# An antibody at the surface of ThiamineS

The starting design is an antibody Fv that rests against the bacterial ThiamineS protein, with its heavy chain over a patch of strands and its light chain beside a short helix and neighboring loops.

Target: MKIEVKLFANFREFLPPESNGYSVFLDVETGTTIGRVLEILKIPESIPMLTLVNGIHRKFQDTMQAGDVLSLFPPVAGG

Starting design: VH: QVQLQETGGGLVQPGGSMKISCVTSGFTLSDYFMSWVRQSPGKGLEWVAEIFSKEFGWTTYYAPSVKGRFTVSRDDSQNMVYLQMNNLRAEDTGIYYCAQNKDEGGALEYWGQGTTVTVSS VL: DIVLTQTPLTLPVSPGQRATISCRASQSRKKYSSLLVNWYQQKPGQPPKLLVHANKNLASGVPARFSGSGSGTDFTLTIHPVEPEDFATYYCQQDTYLPYTFGGGTKLEIK

Co-folded model of the target and the binder:
């Protein structure tokens, strides 16, 4: 299944060099979790982050669906 | 046609407060990230703050030099972006630009003409 | 913070020539494999104008004589051929790491 991953601010360093600069499309297996997507992109789970799927906050154990847009960005300033 | 207009600048004493505004038109503000950037002869261009669109929960980010003193906010229904500046210092002096971020990135596609903030005793 | 160093500070060129402006990022971060760098043009009394975003993509309405390139920590804005309206100050900006930072500028001057 195909998903889009948008990486913001400090997370942009994990995009492939030839991406459009803001996102990457991945082909992943059905049942793939957000945590598994982080592994595929080599993003450490220890980095503080907010994770949104289609604009809604989700957790690392939640599964992705075909056509989903996953967005990762640092927590608000001050935190 | 995208238009951004900053207002509310002026002279303020060190330690004072000021709120500047950005009036927007020609786009649906709630769909866009917005930023504040300032420019001064001594420091050049300096990113100040960013506020995400509604889809991303209006999340905010600040430069370390202003964190804890400045607050960016928006009123999407009024087409307004704001910057509340507290405990102002001489080094905060400059031209403050409101800008529309491109494609949920940090590139700034449209800029206002700027409003001048002068912090002087 | 990522420091962006632009060279040269002042670049005299004649119309019709090629101008090449360099932006180099500091090496202070792990996983520094792909910074995203944007380029702006600024004329006196005006705000900056976006020319290039994400290293190489031209902003809307920007003429094809402008091009961006580079990767890692070394980035270049090229103008060929230089036109009279291109004499201005040019800034690079990185938007990969908070805080976003700008270069100090390169003034393109008529030779």
């Amino acid at each position: 299944m195909k998903i889009e991953v948008k990486l913001f601010a400090n997370f942009r360093e994990f995009l492939p060099p030839e991406s459009n600069g803001y996102s990457v499309f991945l082909d992943v297996e059905t049942g793939t979790t957000i945590g598994r997507v982080l592994e595929i992109l080599k993003i450490p789970e220890s980095i503080p982050m907010l994770t949104l799927v289609n604009g809604i906050h989700r957790k690392f154990q939640d599964t992705m669906q075909a056509g989903d847009v996953l967005s990762l960005f640092p927590p608000v300033a001050g935190g | 046609q995208v238009q951004l207009q900053e207002t509310g600048g002026g002279l303020v004493q060190p330690g004072g407060s000021m709120k500047i505004s950005c009036v927007t038109s020609g786009f649906t503000l709630s769909d866009y990230f917005m930023s504040w950037v300032r420019q001064s002869p001594g420091k050049g261009l300096e990113w100040v703050a960013e506020i995400f669109s509604k889809e991303f929960g209006w999340t905010t980010y600040y430069a370390p030099s202003v964190k804890g003193r400045f607050t960016v906010s928006r009123d999407d229904s009024q087409n307004m972006v704001y910057l509340q500046m507290n405990n102002l210092r001489a080094e905060d002096t400059g031209i403050y630009y409101c800008a529309q971020n491109k494609d949920e990135g940090g590139a700034l596609e449209y800029w206002g003409q700027g409003t001048t903030v002068t912090v002087s005793s | 913070d990522i420091v962006l160093t632009q060279t040269p500070l002042t670049l005299p060129v004649s119309p019709g020539q090629r101008a090449t402006i360099s932006c180099r990022a500091s090496q202070s971060r792990k996983k520094y494999s792909s910074l995203l760098v944007n380029w702006y043009q600024q004329k006196p009394g005006q705000p900056p104008k976006l020319l290039v975003h994400a290293n190489k993509n031209l902003a809307s309405g920007v003429p094809a004589r402008f091009s961006g390139s580079g990767s890692g920590t070394d980035f270049t804005l090229t103008i060929h051929p230089v036109e009279p309206e291109d004499f201005a100050t040019y800034y690079c900006q990185q938007d990969t790491y908070l805080p976003y930072t700008f270069g100090g500028g390169t003034k393109l001057e008529i030779k």

All structures and binding effects described here come from computation rather than measurement. Residues are numbered sequentially along each chain, not by an antibody scheme.

Heavy Phe33, Phe52 and Phe56 gather around target Phe8, the latter two also reaching Phe73. Heavy Glu104 forms a salt bridge with target Lys6, while light CDR3 lies along target Ala9, Asn10, Arg12 and Glu13. Each design modifies the incumbent, the best so far, and is compared with it.

## The CDR3 loops and their neighbors

Problem: What do heavy p.Gly105Ser, light p.Tyr32Pro and light p.Leu98Arg do together?

Solution: The design underperforms in silico. Light Leu98 originally rests against target Ala9, and a charged arginine may suit that small nonpolar spot poorly. The variant cannot be placed reliably, however, so the cause stays open.

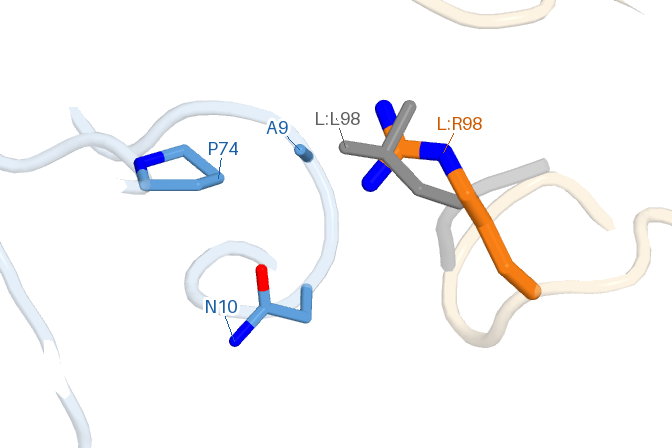
Light p.Leu98Arg near target Ala9, Asn10 and Pro74, with the old side chain gray, the new one orange and target residues blue. Only one of the repeated predictions is pictured each time, with dashes for its possible hydrogen bonds; some don't hold up in repeat predictions, and the text doesn't count them.

Problem: How about heavy p.Glu104Val with light p.Ser34Tyr and p.Leu98Glu?

Solution: Predicted affinity is lower. Valine cannot keep the salt bridge to target Lys6, a plausible cost, but there are three swaps and no dependable pose.

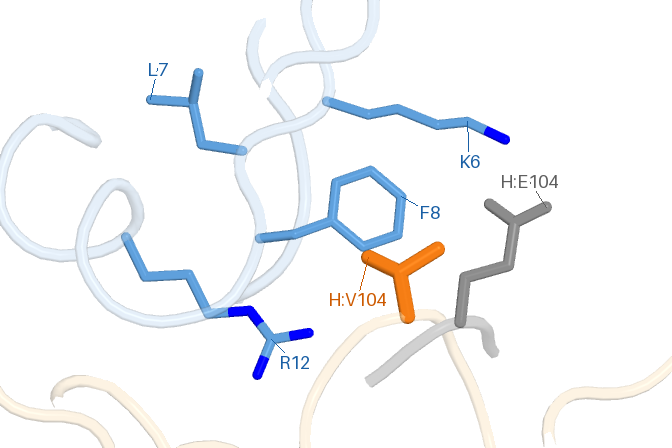
Heavy p.Glu104Val, overlaid on the earlier pose, near target Lys6, Phe8 and Arg12.

Problem: What follows from heavy p.Glu104Asp with light p.Tyr32Lys and p.Leu36Phe?

Solution: A predicted gain, and all three swaps enter the incumbent. The shorter heavy Asp104 keeps the salt bridge and adds contact with target Tyr22. Light Phe36 extends from target Gly21 to Leu15, light Ser33 gains a hydrogen bond to the backbone of target Glu13, and light Lys32 makes no lasting contact. Retained charge and broader nonpolar contact may share the credit.

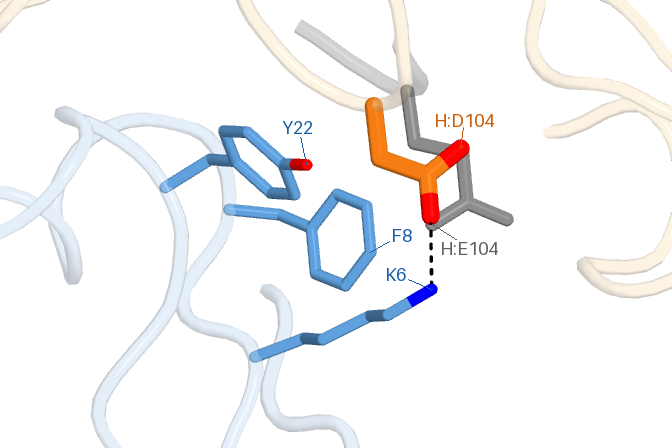
Heavy p.Glu104Asp beside target Lys6, Phe8 and Tyr22.

## Around the rim

Problem: Where do heavy p.Glu55Tyr and light p.Thr96Ile lead?

Solution: Predicted affinity is about level, and the incumbent stays. The pose shifts: heavy Tyr55 reaches target Lys6, Val69 and Ser71, while light Ile96 trades target Glu13 for Ala9, Asn10 and Arg12. Heavy Tyr61 and Asp104 lose contacts, so gains and losses may cancel.

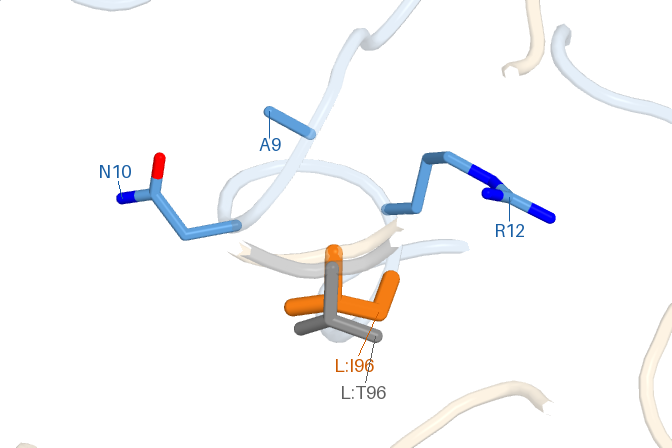
Light p.Thr96Ile near target Ala9, Asn10 and Arg12, with the old binder overlaid on the new pose.

Problem: Does light p.Lys31Pro, in CDR1, matter?

Solution: The calculation is indifferent, and the swap is dropped. In this setting neither lysine nor the rigid proline holds a contact with the target.

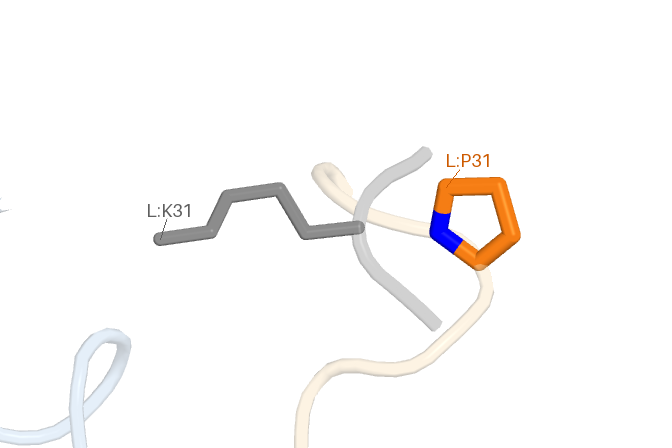
Light p.Lys31Pro, with no target residue close enough to draw.

Problem: And light p.Lys30Gly next door?

Solution: Predicted affinity is essentially unchanged, so lysine stays. Neither residue engages the target, which probably explains why the side chain is dispensable.

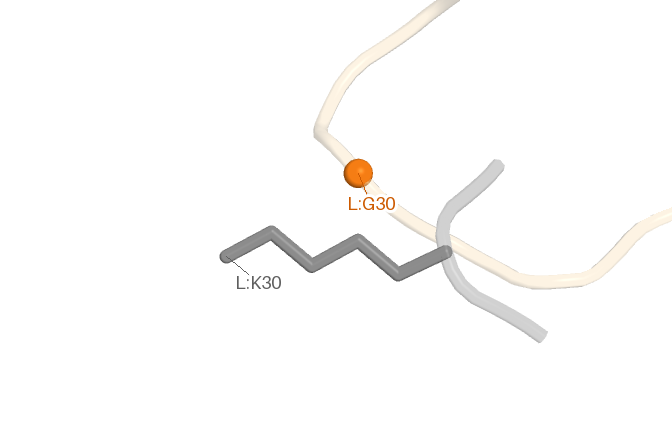
Light p.Lys30Gly, with no target residue within drawing range.

## The light chain and the loop after the helix

Problem: What happens with heavy p.Phe52Gln plus light p.Phe36Asn and p.Asp95Phe?

Solution: The calculation strongly disfavors them, and no convincing pose emerges. Two rings, one against target Phe8 and Phe73 and one against Leu15 and Gly21, become polar amides. Light Asp95, hydrogen-bonded to target Arg12, also goes. Any of these could contribute.

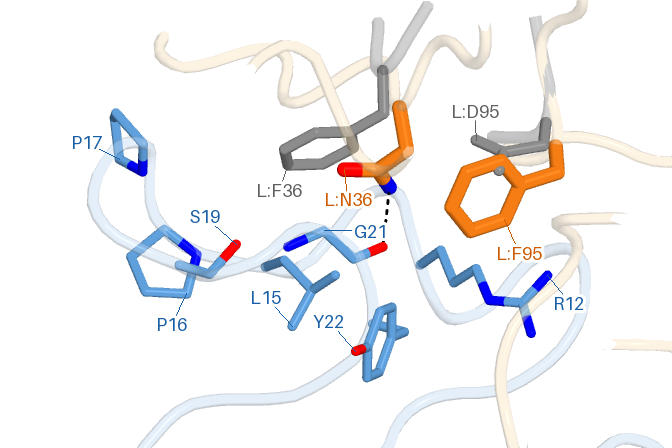
Light p.Phe36Asn and p.Asp95Phe near target Arg12, Leu15, Gly21 and Tyr22.

Problem: How does heavy p.Asp103Glu fare with the reversion light p.Phe36Leu?

Solution: It brings a large predicted loss and an uncertain pose. Heavy Asp103 had touched target Tyr22, and the light Phe36 ring had added target Leu15. Both swaps are conservative, suggesting that shape matters at one site or both.

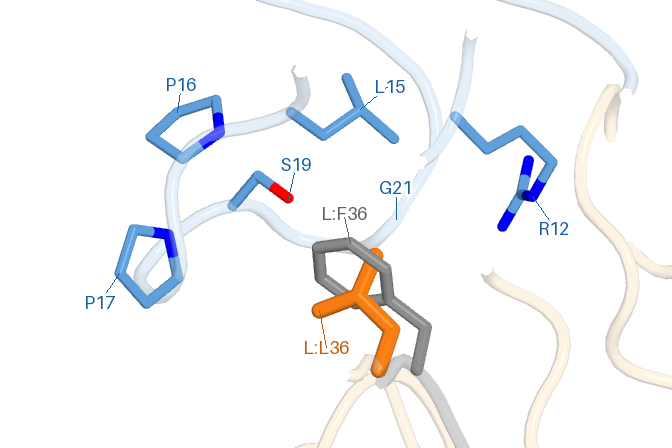
Light p.Phe36Leu near target Arg12, Leu15 and Gly21.

Problem: What does light p.Ser34Arg do alone?

Solution: It outperforms the incumbent by a wide margin in silico and replaces it. Serine had no stable contact. Arginine lies against target Glu13 and Leu15 and hydrogen-bonds to the backbone of Leu15 and Pro16, where carbonyl oxygens probably suit its long reach and multiple donors. Light His53 also engages target Tyr22, although a few contacts with target Arg12 and Glu13 disappear.

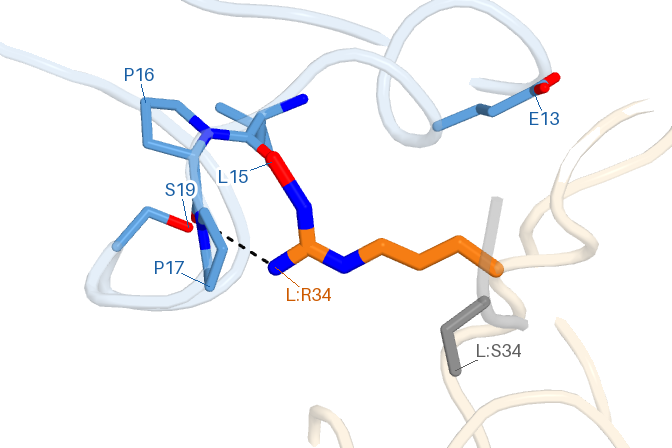
Light p.Ser34Arg beside target Glu13, Leu15 and Pro16, with the old binder overlaid on the new pose.

Problem: What about light p.Asn57Phe, in CDR2?

Solution: Predicted affinity is far lower. Asparagine only grazes target Asn20, and phenylalanine merely skims target Glu18, Ser19 and Asn20, a polar stretch with little to offer a ring. Light Arg34 also loses much of its hold, including the bond to target Pro16, so the damage may be indirect.

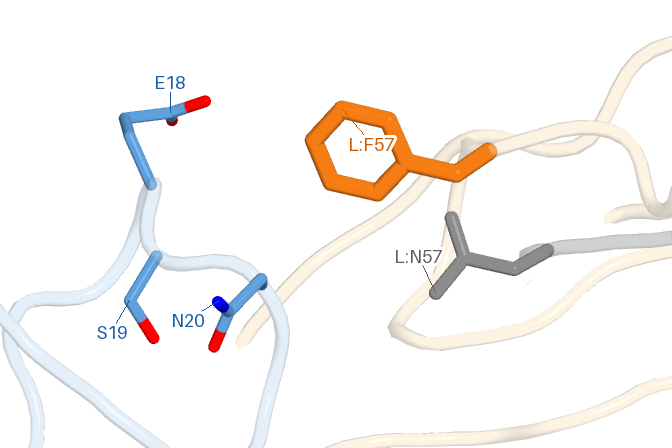
Light p.Asn57Phe near target Glu18, Ser19 and Asn20.

Problem: How do heavy p.Thr59Ser, light p.Thr96Ser and light p.Tyr97Trp combine?

Solution: The design badly underperforms in silico. Without its methyl group, heavy residue 59 draws away from target Phe73 and Val76. Light Trp97 keeps target Asn10 but loses tyrosine's hydrogen bond to Glu13. Light Ser96 preserves its backbone bond to target Asn10, making the other swaps likelier suspects.

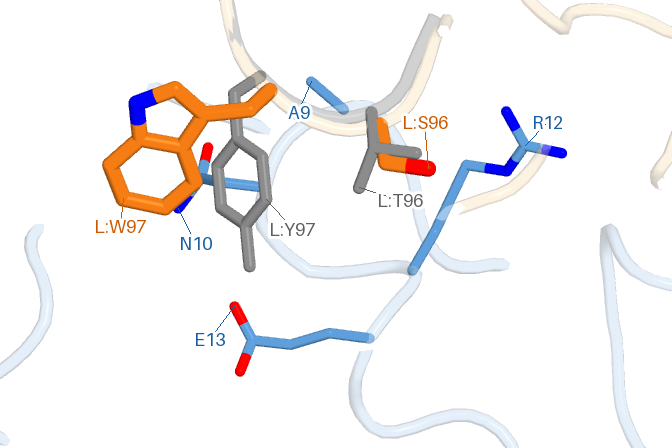
Light p.Thr96Ser and p.Tyr97Trp near target Ala9, Asn10, Arg12 and Glu13.

Problem: What comes of light p.Phe36Ile, p.Leu98Asn and p.Tyr100Gly?

Solution: The predicted loss is steep, and the binding position is unresolved. The swaps remove a ring lying on target Arg12, Leu15 and Gly21, plus two side chains near target Ala9. Reduced nonpolar cover is one possible explanation.

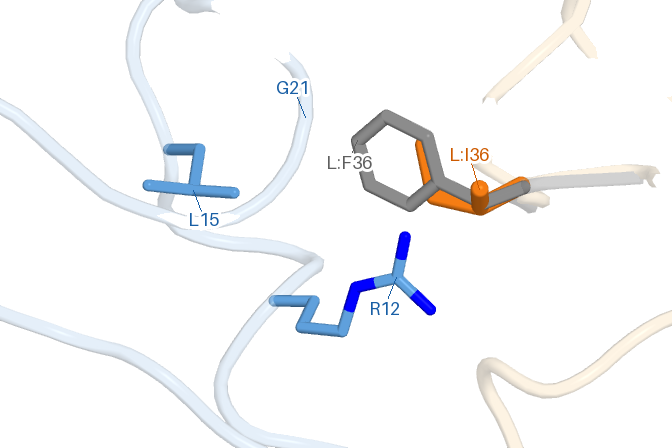
Light p.Phe36Ile, overlaid on the earlier pose, near target Arg12, Leu15 and Gly21.

Problem: What is the effect of heavy p.Glu55Asp with light p.Arg34Ile?

Solution: This pair is heavily disfavored by the calculation. Either acid at heavy 55 only brushes target Leu52 and Gly55. Light Ile34 touches target Pro17, but its side chain cannot donate arginine's hydrogen bonds, which looks like the main cost.

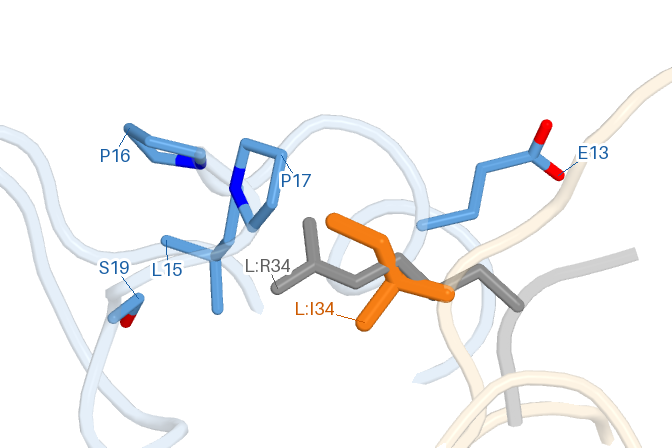
Light p.Arg34Ile near target Glu13, Leu15, Pro16 and Pro17.

## Heavy CDR2, heavy CDR3 and the target's aromatics

Problem: How do heavy p.Phe52Gln and p.Asp103Phe perform with light p.Leu98Ser?

Solution: Predicted affinity falls sharply. Heavy Gln52 lets go of target Phe8 and Phe73, and light Ser98 leaves target Ala9, while heavy Phe103 still touches target Tyr22. Heavy Thr59 and Tyr61 lose packing too, suggesting a loosened hydrophobic patch.

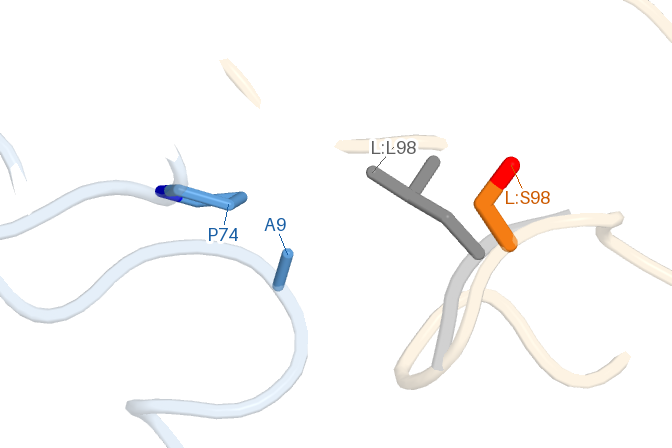
Light p.Leu98Ser near target Ala9 and Pro74.

Problem: What about heavy p.Lys102Pro with the reversion light p.Arg34Ser?

Solution: The result is a major predicted loss. Light Ser34 hardly reaches target Pro17, the arginine's bonds vanish, and light His53 releases target Tyr22. This mirrors the earlier single swap, though heavy Pro102, which like lysine makes no lasting contact, could also strain its loop.

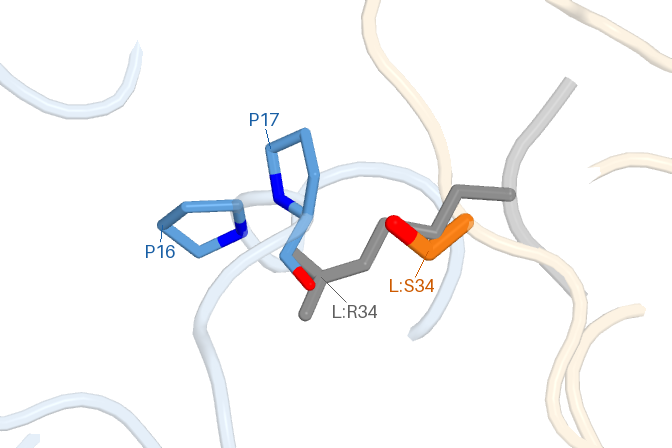
Light p.Arg34Ser near target Pro16 and Pro17, with the old binder overlaid on the new pose.

Problem: Where do heavy p.Gly105Trp and light p.Phe36Glu leave the design?

Solution: It falls far behind the incumbent in silico. Heavy Trp105 adds contact with target Phe8, Arg12 and Tyr22, but light Glu36 keeps only target Arg12, giving up Leu15 and Gly21. The charge may be misplaced, or the tryptophan may crowd the interface.

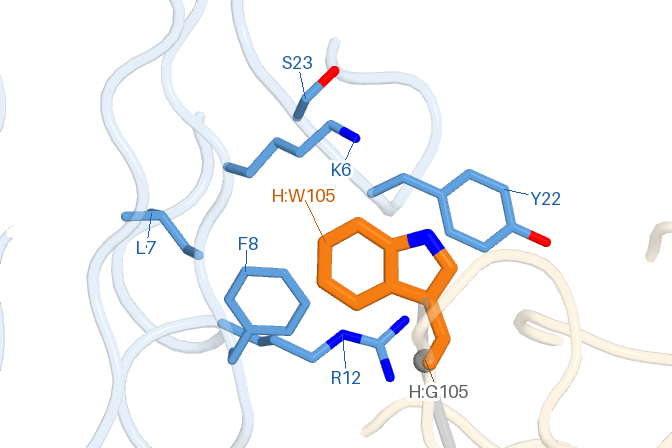
Heavy p.Gly105Trp among target Phe8, Arg12 and Tyr22.

Problem: What do heavy p.Phe52Trp and p.Lys102Ile deliver?

Solution: Predicted affinity is higher, and both swaps are kept. Heavy Trp52 meets the same target Phe8 and Phe73 with a broader ring, and heavy Ile102 grazes target Tyr22. Heavy Thr59 and light Arg34 shed some packing, so contacts alone do not explain the gain or assign it to either swap.

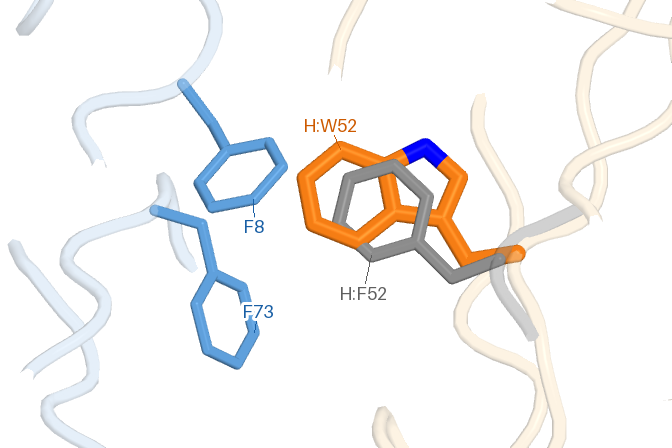
Heavy p.Phe52Trp against target Phe8 and Phe73.

## What this target wants

That last design is the overall best, strongly favored over the start by the calculation, with a confidently modelled interface. It carries heavy p.Phe52Trp, p.Lys102Ile and p.Glu104Asp, and light p.Tyr32Lys, p.Ser34Arg and p.Leu36Phe.

Final design: VH: QVQLQETGGGLVQPGGSMKISCVTSGFTLSDYFMSWVRQSPGKGLEWVAEIWSKEFGWTTYYAPSVKGRFTVSRDDSQNMVYLQMNNLRAEDTGIYYCAQNIDDGGALEYWGQGTTVTVSS VL: DIVLTQTPLTLPVSPGQRATISCRASQSRKKKSRLFVNWYQQKPGQPPKLLVHANKNLASGVPARFSGSGSGTDFTLTIHPVEPEDFATYYCQQDTYLPYTFGGGTKLEIK

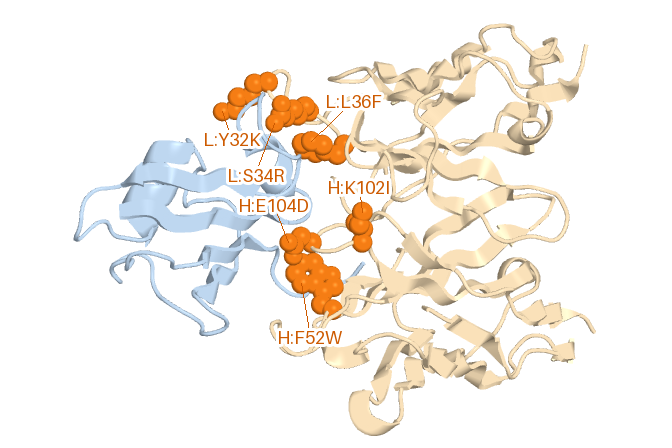
The final complex, with the target pale blue, the binder pale orange and side chains that differ from the start as orange spheres.

The predictions favor aromatic rings at heavy 33, 52 and 56 around target Phe8 and Phe73, and an acid at heavy 104 facing target Lys6. The clearest single preference is arginine at light 34, bonding to the backbone of target Leu15 and Pro16. Beside it, phenylalanine at light 36 covers target Arg12, Leu15 and Gly21. The favored design also keeps light Asp95 paired with target Arg12, light Tyr97 with target Glu13, light His53 with target Tyr22, and heavy Tyr61 with target Pro74.

The predictions argue against phenylalanine at light 57, where asparagine ends up bonding to the backbone of target Asn20. Less certainly, because these swaps came in groups, they disfavor glutamine at heavy 52, polar or charged replacements for light Leu98, and giving up light Arg34 or Phe36.